# A nanobody against a cobalamin biosynthesis protein

The target is a cobalamin biosynthesis protein from Actinoplanes sp. TFC3, or possibly one domain of it.

Target sequence: MSFYLGIGARSGVLITELEQAVAALELTEVAGVGTLDRRGFLMEAFAAGRGGPLLLFSQAELAQVRTPGVVLRTGAPSVAEASALLAAGPGARLVVPKRPFARVTVAVAERSL

Starting nanobody, numbered sequentially along the chain: QVQLQESGGGLVQAGGSLRLSCAASGNTGRIEKMGWYRQAPGKERELVASITSGGSTTYADSVKGRFTISRDNAKNTVYLQMNSLKPEDTAVYYCAALVRITDYGGYNGSPRIYYWGQGTQVTVSS

Predicted starting complex, target first:
């Protein structure tokens, strides 16, 4: 299992919006979920239902990630890609670039091993 | 990595009590918070109670005054004392631990990781 989900979300997001965005990716399974640490309670509930670890990154940790072609302008979309890549670990690559779904953005990275 | 072992679930009559336990093993020195979530059939999973390593507690409004979370730091174990149980408390209860990692893949930073237990069924009959 080598795919990691990264999630960014705006204030007021519902857990059903998270579920719909992830279902649209049609993944069979993921090894873990990454997100920004300020979204903890909602993401805790979401991740608990999925069984894999939830990795929480600070803004400063996400800022260390260099994603090809991604330029931070107003925030949110880079959280999904950066958290997917950090969750997957060194040498990871994006296999699904950021995809927006209303107030949710998702991305998928593959672990290098 | 941290493994969580839950115990104490079961069937109980309304008004009764149960005590859930969750023991953490593995690399437990950086656990920042442990707690309990529950999920009833057809409902979203919700936080029930949590306790930080410093002893600060958080409770869902629906359990305040009836449930008490406590922690034995020496054993890396948390307990949920559930009193005055109601049929609405029927759910699968999941233990969770939030762990800070100091060397994650060679990058600078200390991400936090949630680990989950397998869940234990609590059923409250009327």
């Amino acid at each position: 299992m080598s795919f990691y989900l990264g999630i960014g979300a705006r204030s007021g997001v519902l857990i059903t919006e998270l579920e719909q965005a992830v279902a649209a990716l049609e993944l069979t399974e993921v090894a873990g979920v990454g997100t920004l640490d300020r979204r903890g309670f909602l993401m805790e509930a979401f991740a608990a239902g999925r069984g894999g670890p939830l990795l929480l990154f600070s803004q400063a940790e996400l800022a260390q990630v260099r994603t090809p072609g991604v330029v931070l302008r107003t925030g949110a979309p880079s959280v999904a890609e950066a958290s997917a890549l950090l969750a997957a670990g060194p040498g990871a690559r994006l296999v699904v670039p950021k995809r927006p779904f209303a107030r949710v953005t998702v991305a998928v990275a593959e672990r290098s091993l | 990595q941290v493994q969580l072992q839950e115990s104490g679930g079961g069937l109980v009559q309304a008004g009764g009590s149960l005590r859930l336990s969750c023991a953490a093993s593995g690399n437990t020195g950086r656990i920042e918070k442990m707690g309990w979530y529950r999920q009833a059939p057809g409902k979203e999973r919700e936080l029930v109670a949590s306790i930080t390593s410093g002893g600060s507690t958080t409770y869902a409004d629906s359990v305040k005054g009836r449930f008490t979370i406590s922690r034995d730091n020496a054993k890396n174990t948390v307990y949920l004392q559930m009193n005055s149980l109601k049929p609405e408390d029927t759910a699968v209860y999941y233990c969770a631990a939030l762990v800070r990692i100091t060397d994650y893949g060679g990058y600078n930073g200390s991400p936090r990781i949630y680990y989950w237990g397998q869940g234990t069924q609590v059923t409250v009959s009327s």

All structures here are computed, and every change in binding reflects a model's assessment of the predicted interface, not a measurement.

## 1. Tyr114→Trp

Tyr114, in the nanobody's CDR3, hydrogen-bonds to the target's helical Glu44 and rests against that residue, Leu54 and Leu56. Its backbone pairs with that of Leu54, on a target strand.

With tryptophan here, the design ranks lower and is set aside. The model finds no reliable binding arrangement, so it is unclear whether the larger ring is a poor fit.

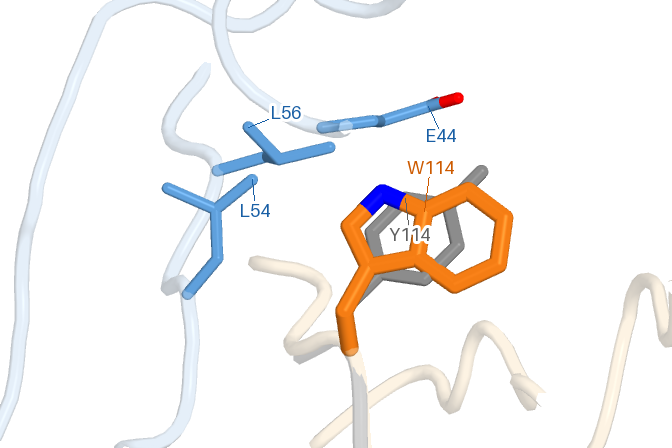
Tyr114→Trp, laid onto the earlier pose beside target Glu44, Leu54 and Leu56, with the old side chain gray, the new one orange and target residues blue. The close-ups each come from a single predicted structure, whose polar contacts are dashed; the description keeps to bonds found in a majority of the models.

## 2. Arg112→His and Tyr114→Asn

Arg112 in CDR3 forms a salt bridge with the target's Asp37 and a backbone hydrogen bond with its Leu56. It is replaced along with Tyr114.

The pair is expected to hurt, and the complex becomes uncertain. Histidine is short and mostly uncharged, while asparagine offers the target's leucines little nonpolar surface. Either loss could be responsible.

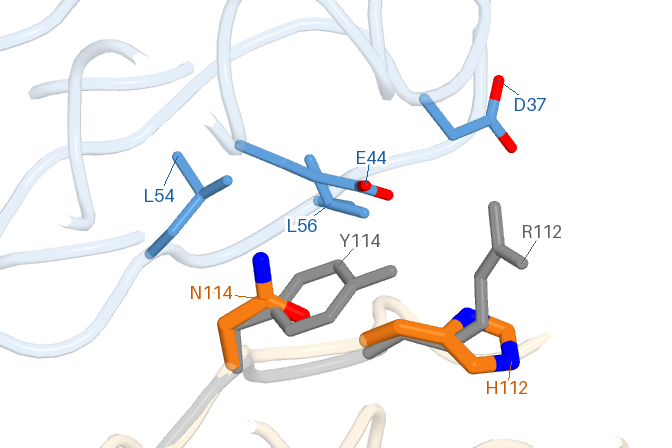
Arg112→His and Tyr114→Asn, laid onto the earlier pose near target Asp37, Glu44, Leu54 and Leu56.

## 3. Thr28→Ile

Thr28 lies in CDR1 and has no lasting contact with the target. Isoleucine keeps its branched shape but lacks the hydroxyl.

This design ranks higher and becomes the best so far. Ile28 also stays clear of the target, so the contacts do not explain the gain.

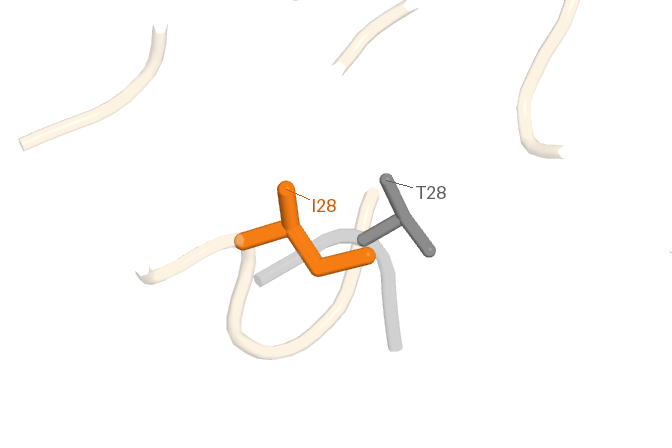
Thr28→Ile, with no target residue close enough to be drawn.

## 4. Tyr104→Asp and Tyr114→Phe

Tyr104 in CDR3 lies against the target's Leu55 and Ala87 and hydrogen-bonds to the Ala87 backbone. The accompanying substitution removes the hydroxyl of Tyr114, a hydrogen-bond partner of target Glu44.

Predicted binding is much weaker, with no dependable pose, and both tyrosines stay. Aspartate would bring a charge to a nonpolar patch, and phenylalanine cannot donate a side-chain hydrogen bond. Their effects cannot be separated.

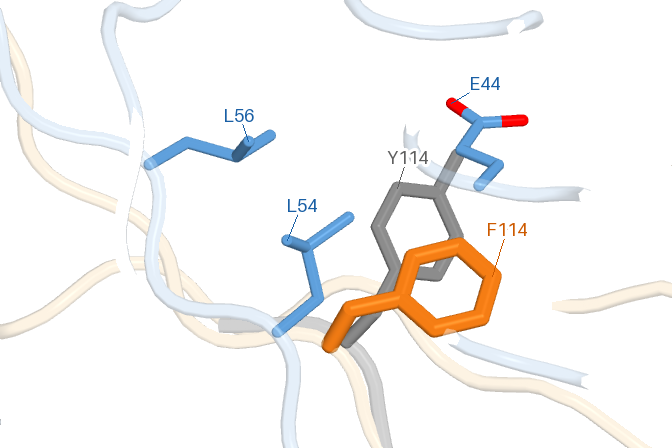
Tyr114→Phe, laid onto the earlier pose beside target Glu44, Leu54 and Leu56.

## 5. Tyr114→Trp

Tryptophan now enters the design carrying Ile28, where Tyr114 still touches target Glu44, Leu54 and Leu56.

It ranks below the best design so far and is dropped. This time the model does place the nanobody, and Trp114 reproduces the tyrosine's contacts, including the hydrogen bond to Glu44. Nothing in those contacts accounts for the decline.

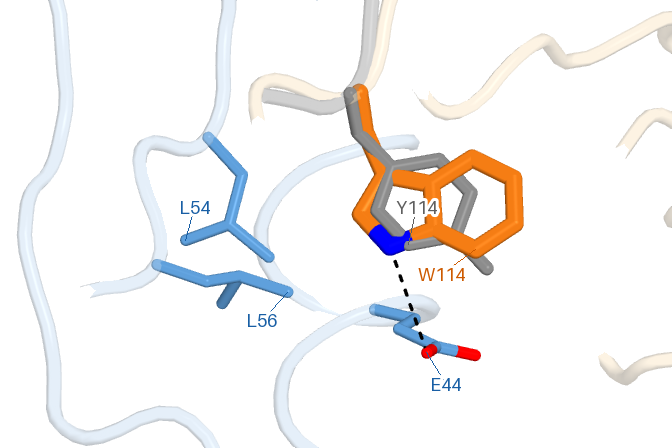
Tyr114→Trp beside target Glu44, Leu54 and Leu56.

## 6. Tyr114→Glu

Glutamate replaces the aromatic ring that meets the target's Glu44 and neighboring leucines.

The design is predicted to bind far more weakly, and its placement is unresolved. A carboxylate here would probably repel Glu44 and cover the leucines poorly.

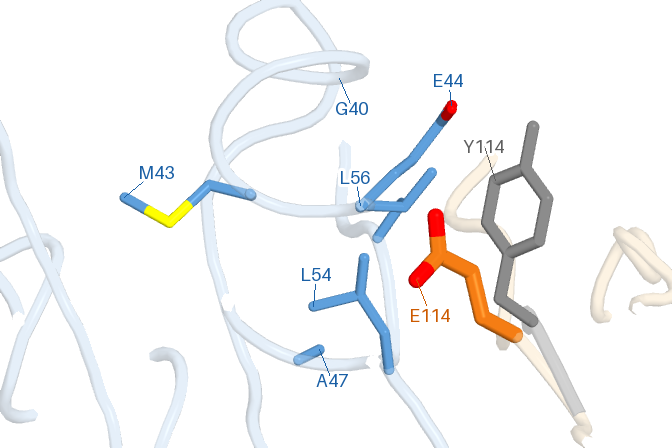
Tyr114→Glu, laid onto the earlier pose among target Gly40, Met43, Glu44, Ala47, Leu54 and Leu56.

## 7. Gly105→Arg and Tyr114→Trp

Gly105 in CDR3 only grazes the target's Pro90. It becomes arginine, while tryptophan again replaces Tyr114 opposite target Glu44.

Together they are expected to help, and both are carried forward. Arg105 hydrogen-bonds to the target's Tyr4 and Ala87 backbone and lies against its Gly89 and Arg111. Trp114 keeps the contacts with Glu44 and Leu54 but loses Leu56. Design 5 differs only in lacking the arginine, so the gain points to Arg105. Its new contacts apparently outweigh the nearby positive charge of Arg111.

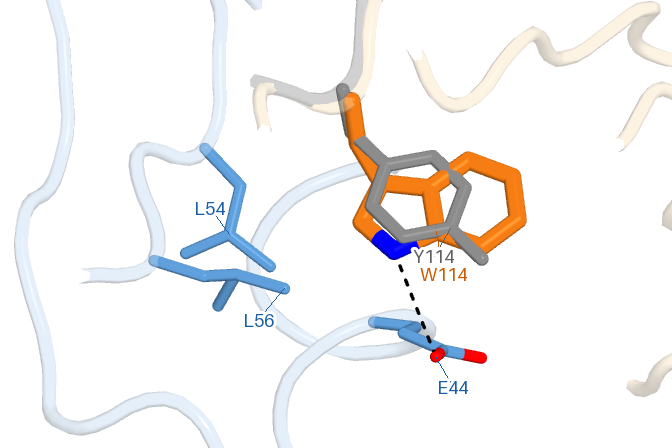
Tyr114→Trp beside target Glu44, Leu54 and Leu56.

## 8. Ser110→Tyr and Ile113→His

Both positions are in CDR3. The backbone of Ser110 hydrogen-bonds to target Glu61, and Ile113 sits against target Leu55.

The design ranks far lower, without a credible pose. Polar histidine may suit the leucine less well than isoleucine does, or the bulky tyrosine may disturb the loop.

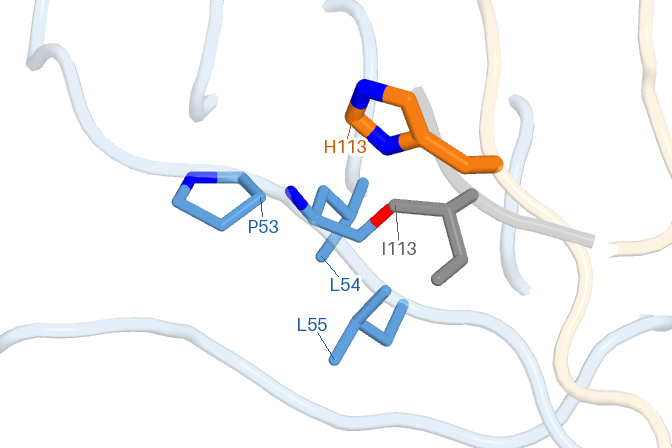
Ile113→His near target Pro53, Leu54 and Leu55.

## 9. Tyr107→Arg

In the best design so far, the ring of CDR3's Tyr107 leans on Leu86 in a target helix.

Arginine is expected to hurt badly, and the model cannot settle on a complex. A flexible, charged side chain is probably a poor replacement for a ring on this hydrophobic surface.

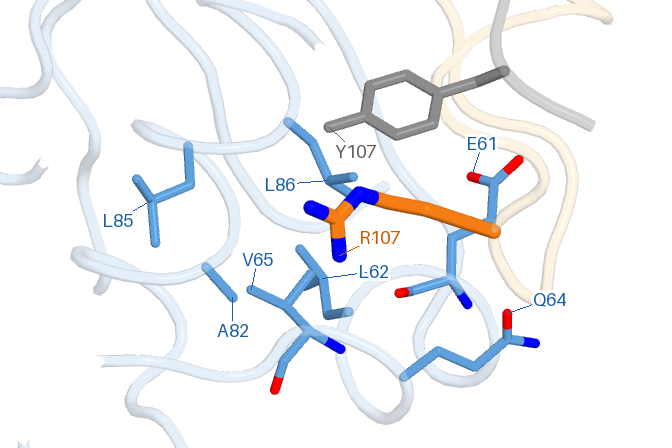
Tyr107→Arg, laid onto the earlier pose among target Glu61, Leu62, Gln64, Val65, Ala82, Leu85 and Leu86.

## 10. Arg105→Val and Arg112→Ser

Arg105 hydrogen-bonds to target Tyr4 and Ala87. Arg112 pairs with target Asp37 and lies along Leu56.

Replacing both gives much weaker predicted binding and no trustworthy pose. Valine cannot make the side-chain hydrogen bonds, and serine cannot form the salt bridge, so either may contribute.

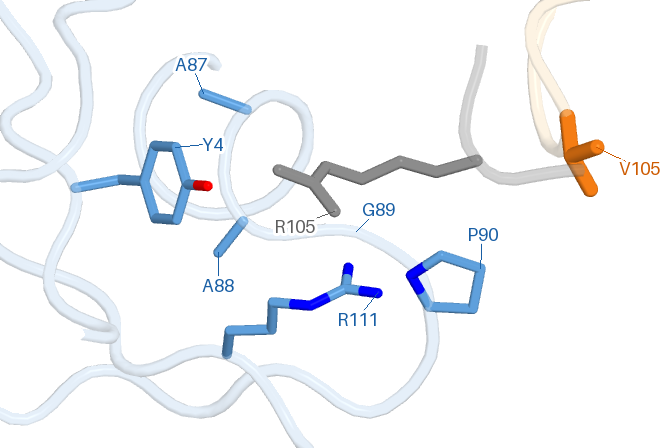
Arg105→Val, laid onto the earlier pose near target Tyr4, Ala87, Ala88, Gly89, Pro90 and Arg111.

## 11. Arg105→Leu and Arg112→Gly

The same arginines, facing target Tyr4 and Asp37 respectively, give way to leucine and glycine.

This design also ranks far lower, and its binding mode is uncertain. Leucine supplies bulk without polar groups, while glycine removes the charge and may loosen the backbone. Neither arginine's share can be isolated, and both are retained.

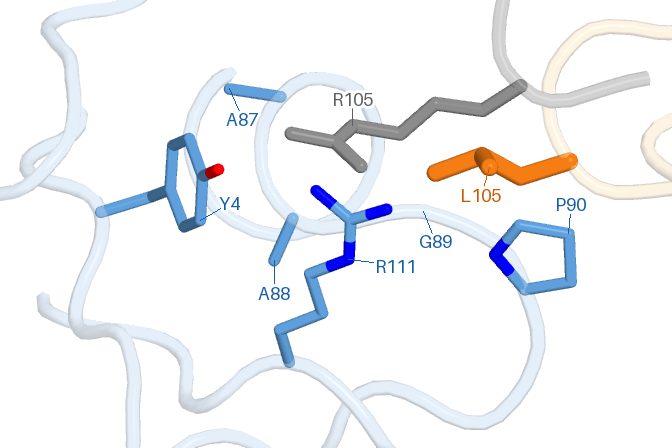
Arg105→Leu near target Tyr4, Ala87, Ala88, Gly89, Pro90 and Arg111.

## 12. Leu98→Ile and Tyr115→Phe

At the two ends of CDR3, Leu98 brushes target Leu56 and Tyr115 rests on target Pro53.

These conservative substitutions are predicted to weaken binding sharply, leaving no well-defined complex. The old contacts do little to explain so large an effect. Altered branching or the missing hydroxyl might change how the loop is supported.

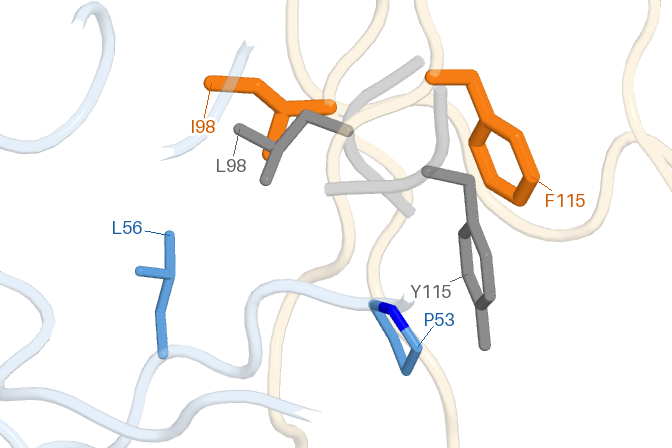
Leu98→Ile and Tyr115→Phe near target Pro53 and Leu56.

## 13. Tyr107→Phe and Pro111→His

Tyr107 contacts target Leu86, and Pro111, also in CDR3, sits against Phe57 on the target strand.

The design ranks lower and is not kept. Phe107 holds Leu86 and reaches Gly89 and Pro90. His111 hydrogen-bonds to target Glu61 but leaves Phe57, and the nanobody's Ser110 loses its own bond to Glu61. Framework Tyr37 and Arg45 gain contacts with the target helix around Ala45. Losing proline's packing and rigidity may outweigh these additions, although the phenylalanine could also matter.

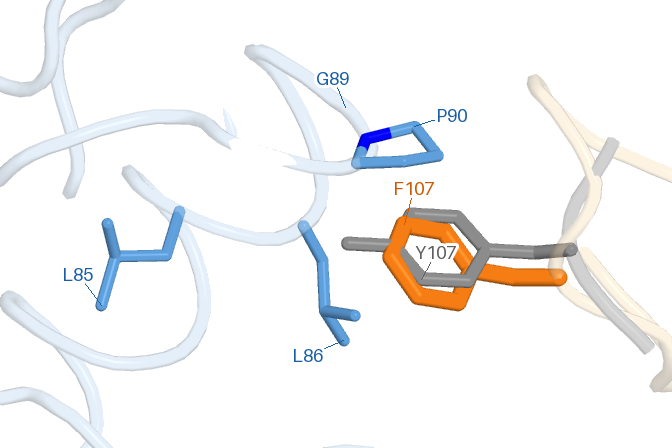
Tyr107→Phe near target Leu85, Leu86, Gly89 and Pro90.

## 14. Asn108→Ser and Trp114→Tyr

Asn108 in CDR3 has no persistent target contact at this stage. Trp114, which touches target Glu44 and Leu54, reverts to tyrosine.

The combination is expected to hurt and is discarded. Ser108 skims target Glu61 and Gln64, and Tyr114 regains Leu56. These contacts offer no clear cause, and the paired change does not establish that tryptophan is preferable.

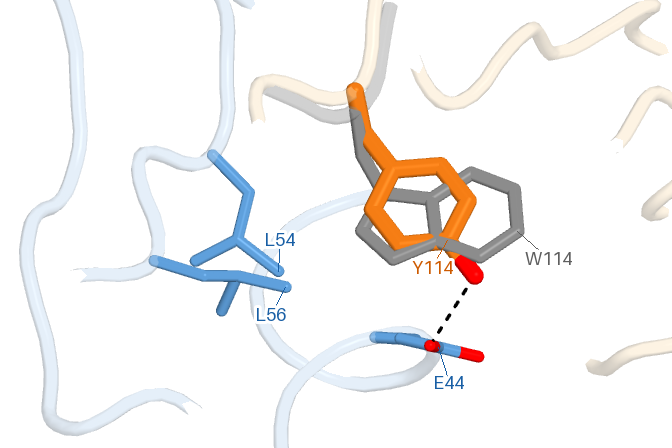
Trp114→Tyr beside target Glu44, Leu54 and Leu56.

## 15. Lys33→Met and Asp103→Gly

Lys33 in CDR1 began with a salt bridge to target Glu44, but in the best design so far neither it nor CDR3's Asp103 steadily touches the target.

The new design is predicted to bind more tightly, and both substitutions are adopted. Met33 settles against target Phe41, while Gly103 makes no stable contact. Framework Tyr37 trades its hydrogen bond to target Glu44 for packing on that residue and Ala45, which framework Arg45 now touches too. Methionine plausibly suits the aromatic ring better than lysine, but glycine may also help by changing the loop's shape.

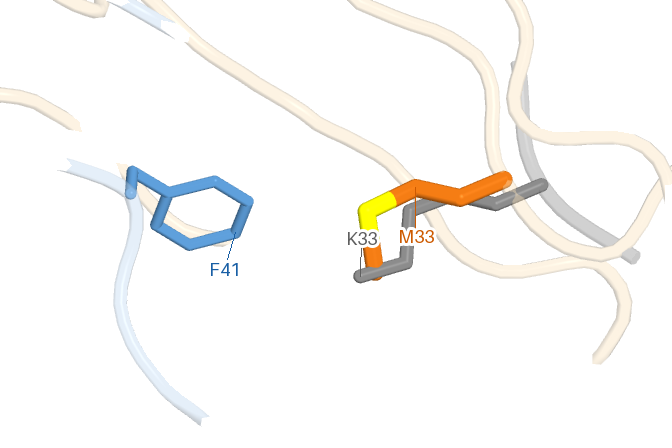
Lys33→Met beside target Phe41.

## 16. Tyr107→Arg

Tyr107 now lies across the target's Leu86, Gly89 and Pro90, and arginine is substituted in this setting.

The design falls far down the ranking, again with no convincing pose. As in design 9, the likely reason is that this nonpolar patch suits a ring better than a charge.

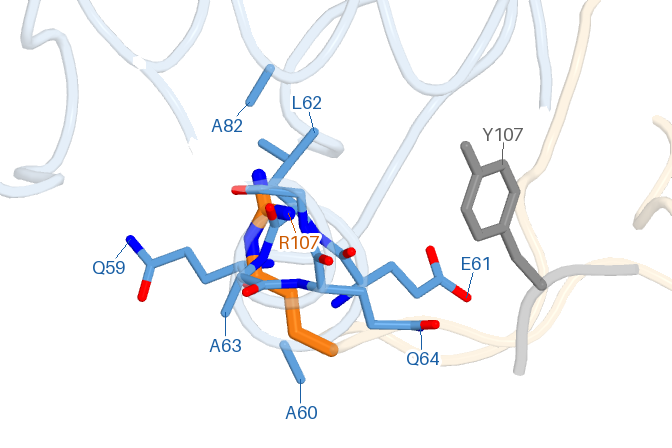
Tyr107→Arg, laid onto the earlier pose near target Gln59, Ala60, Glu61, Leu62, Ala63, Gln64, Val65 and Ala82.

## 17. Ile28→Thr and Pro111→Ile

Ile28, still away from the target, reverts to threonine. Pro111, which rests on target Phe57 and Glu61, becomes isoleucine.

Much weaker binding is predicted, and neither change is kept. Ile111 retains Phe57 but loses Glu61. Elsewhere, the nanobody's Met33 leaves target Phe41, and its Tyr37 and Arg45 leave target Ala45. Proline may hold CDR3 in a shape that seats the whole nanobody, though undoing the favorable substitution at position 28 may contribute as well.

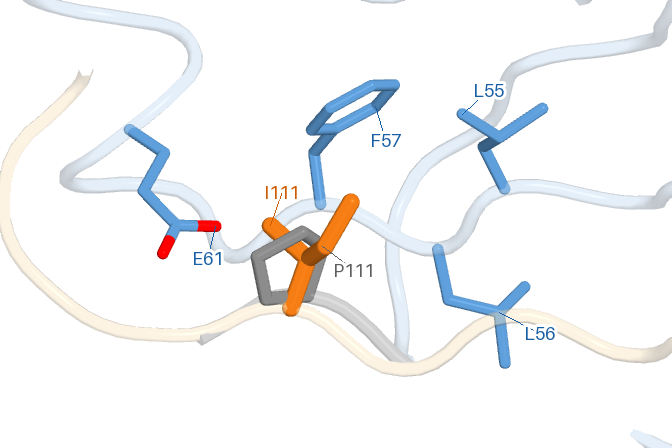
Pro111→Ile near target Leu55, Leu56, Phe57 and Glu61.

## What the predictions favor

Design 15 is the best overall, carrying Thr28→Ile, Lys33→Met, Asp103→Gly, Gly105→Arg and Tyr114→Trp. It ranks far above the starting nanobody, although its predicted interface is only moderately confident.

Final sequence: QVQLQESGGGLVQAGGSLRLSCAASGNIGRIEMMGWYRQAPGKERELVASITSGGSTTYADSVKGRFTISRDNAKNTVYLQMNSLKPEDTAVYYCAALVRITGYRGYNGSPRIWYWGQGTQVTVSS

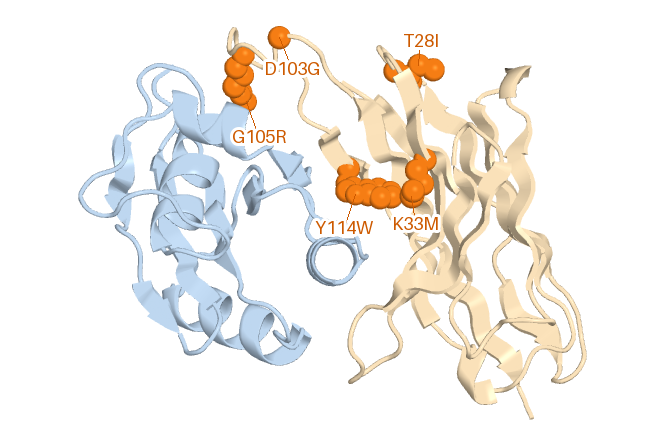
The final complex, with the target pale blue, the nanobody pale orange and side chains that differ from the start as orange spheres.

The predictions favor a CDR3 that runs along the target's Leu54–Phe57 strand, with backbone hydrogen bonds from nanobody positions 112 and 114. Position 114 suits an aromatic hydrogen-bond donor, tyrosine or tryptophan, that meets both target Glu44 and the leucines. Tyr104, Pro111, Ile113 and Tyr115 cover the strand and adjoining Pro53, while Tyr107 covers target Leu86.

Arginine is favored at 105, reaching target Tyr4 and the Ala87 backbone, and appears useful at 112, opposite target Asp37. Framework Tyr37, Arg45 and Trp116 lie on the target's Glu44–Ala48 helix, with Met33 against its Phe41. Isoleucine is favored at 28 for reasons the contacts do not reveal.

The clearest things to avoid are a negative charge at 114 and arginine at 107. Designs that replace Tyr104, Pro111, Arg112, Ile113 or Tyr115 also rank lower, but always with a second substitution, so the case for keeping each is less certain.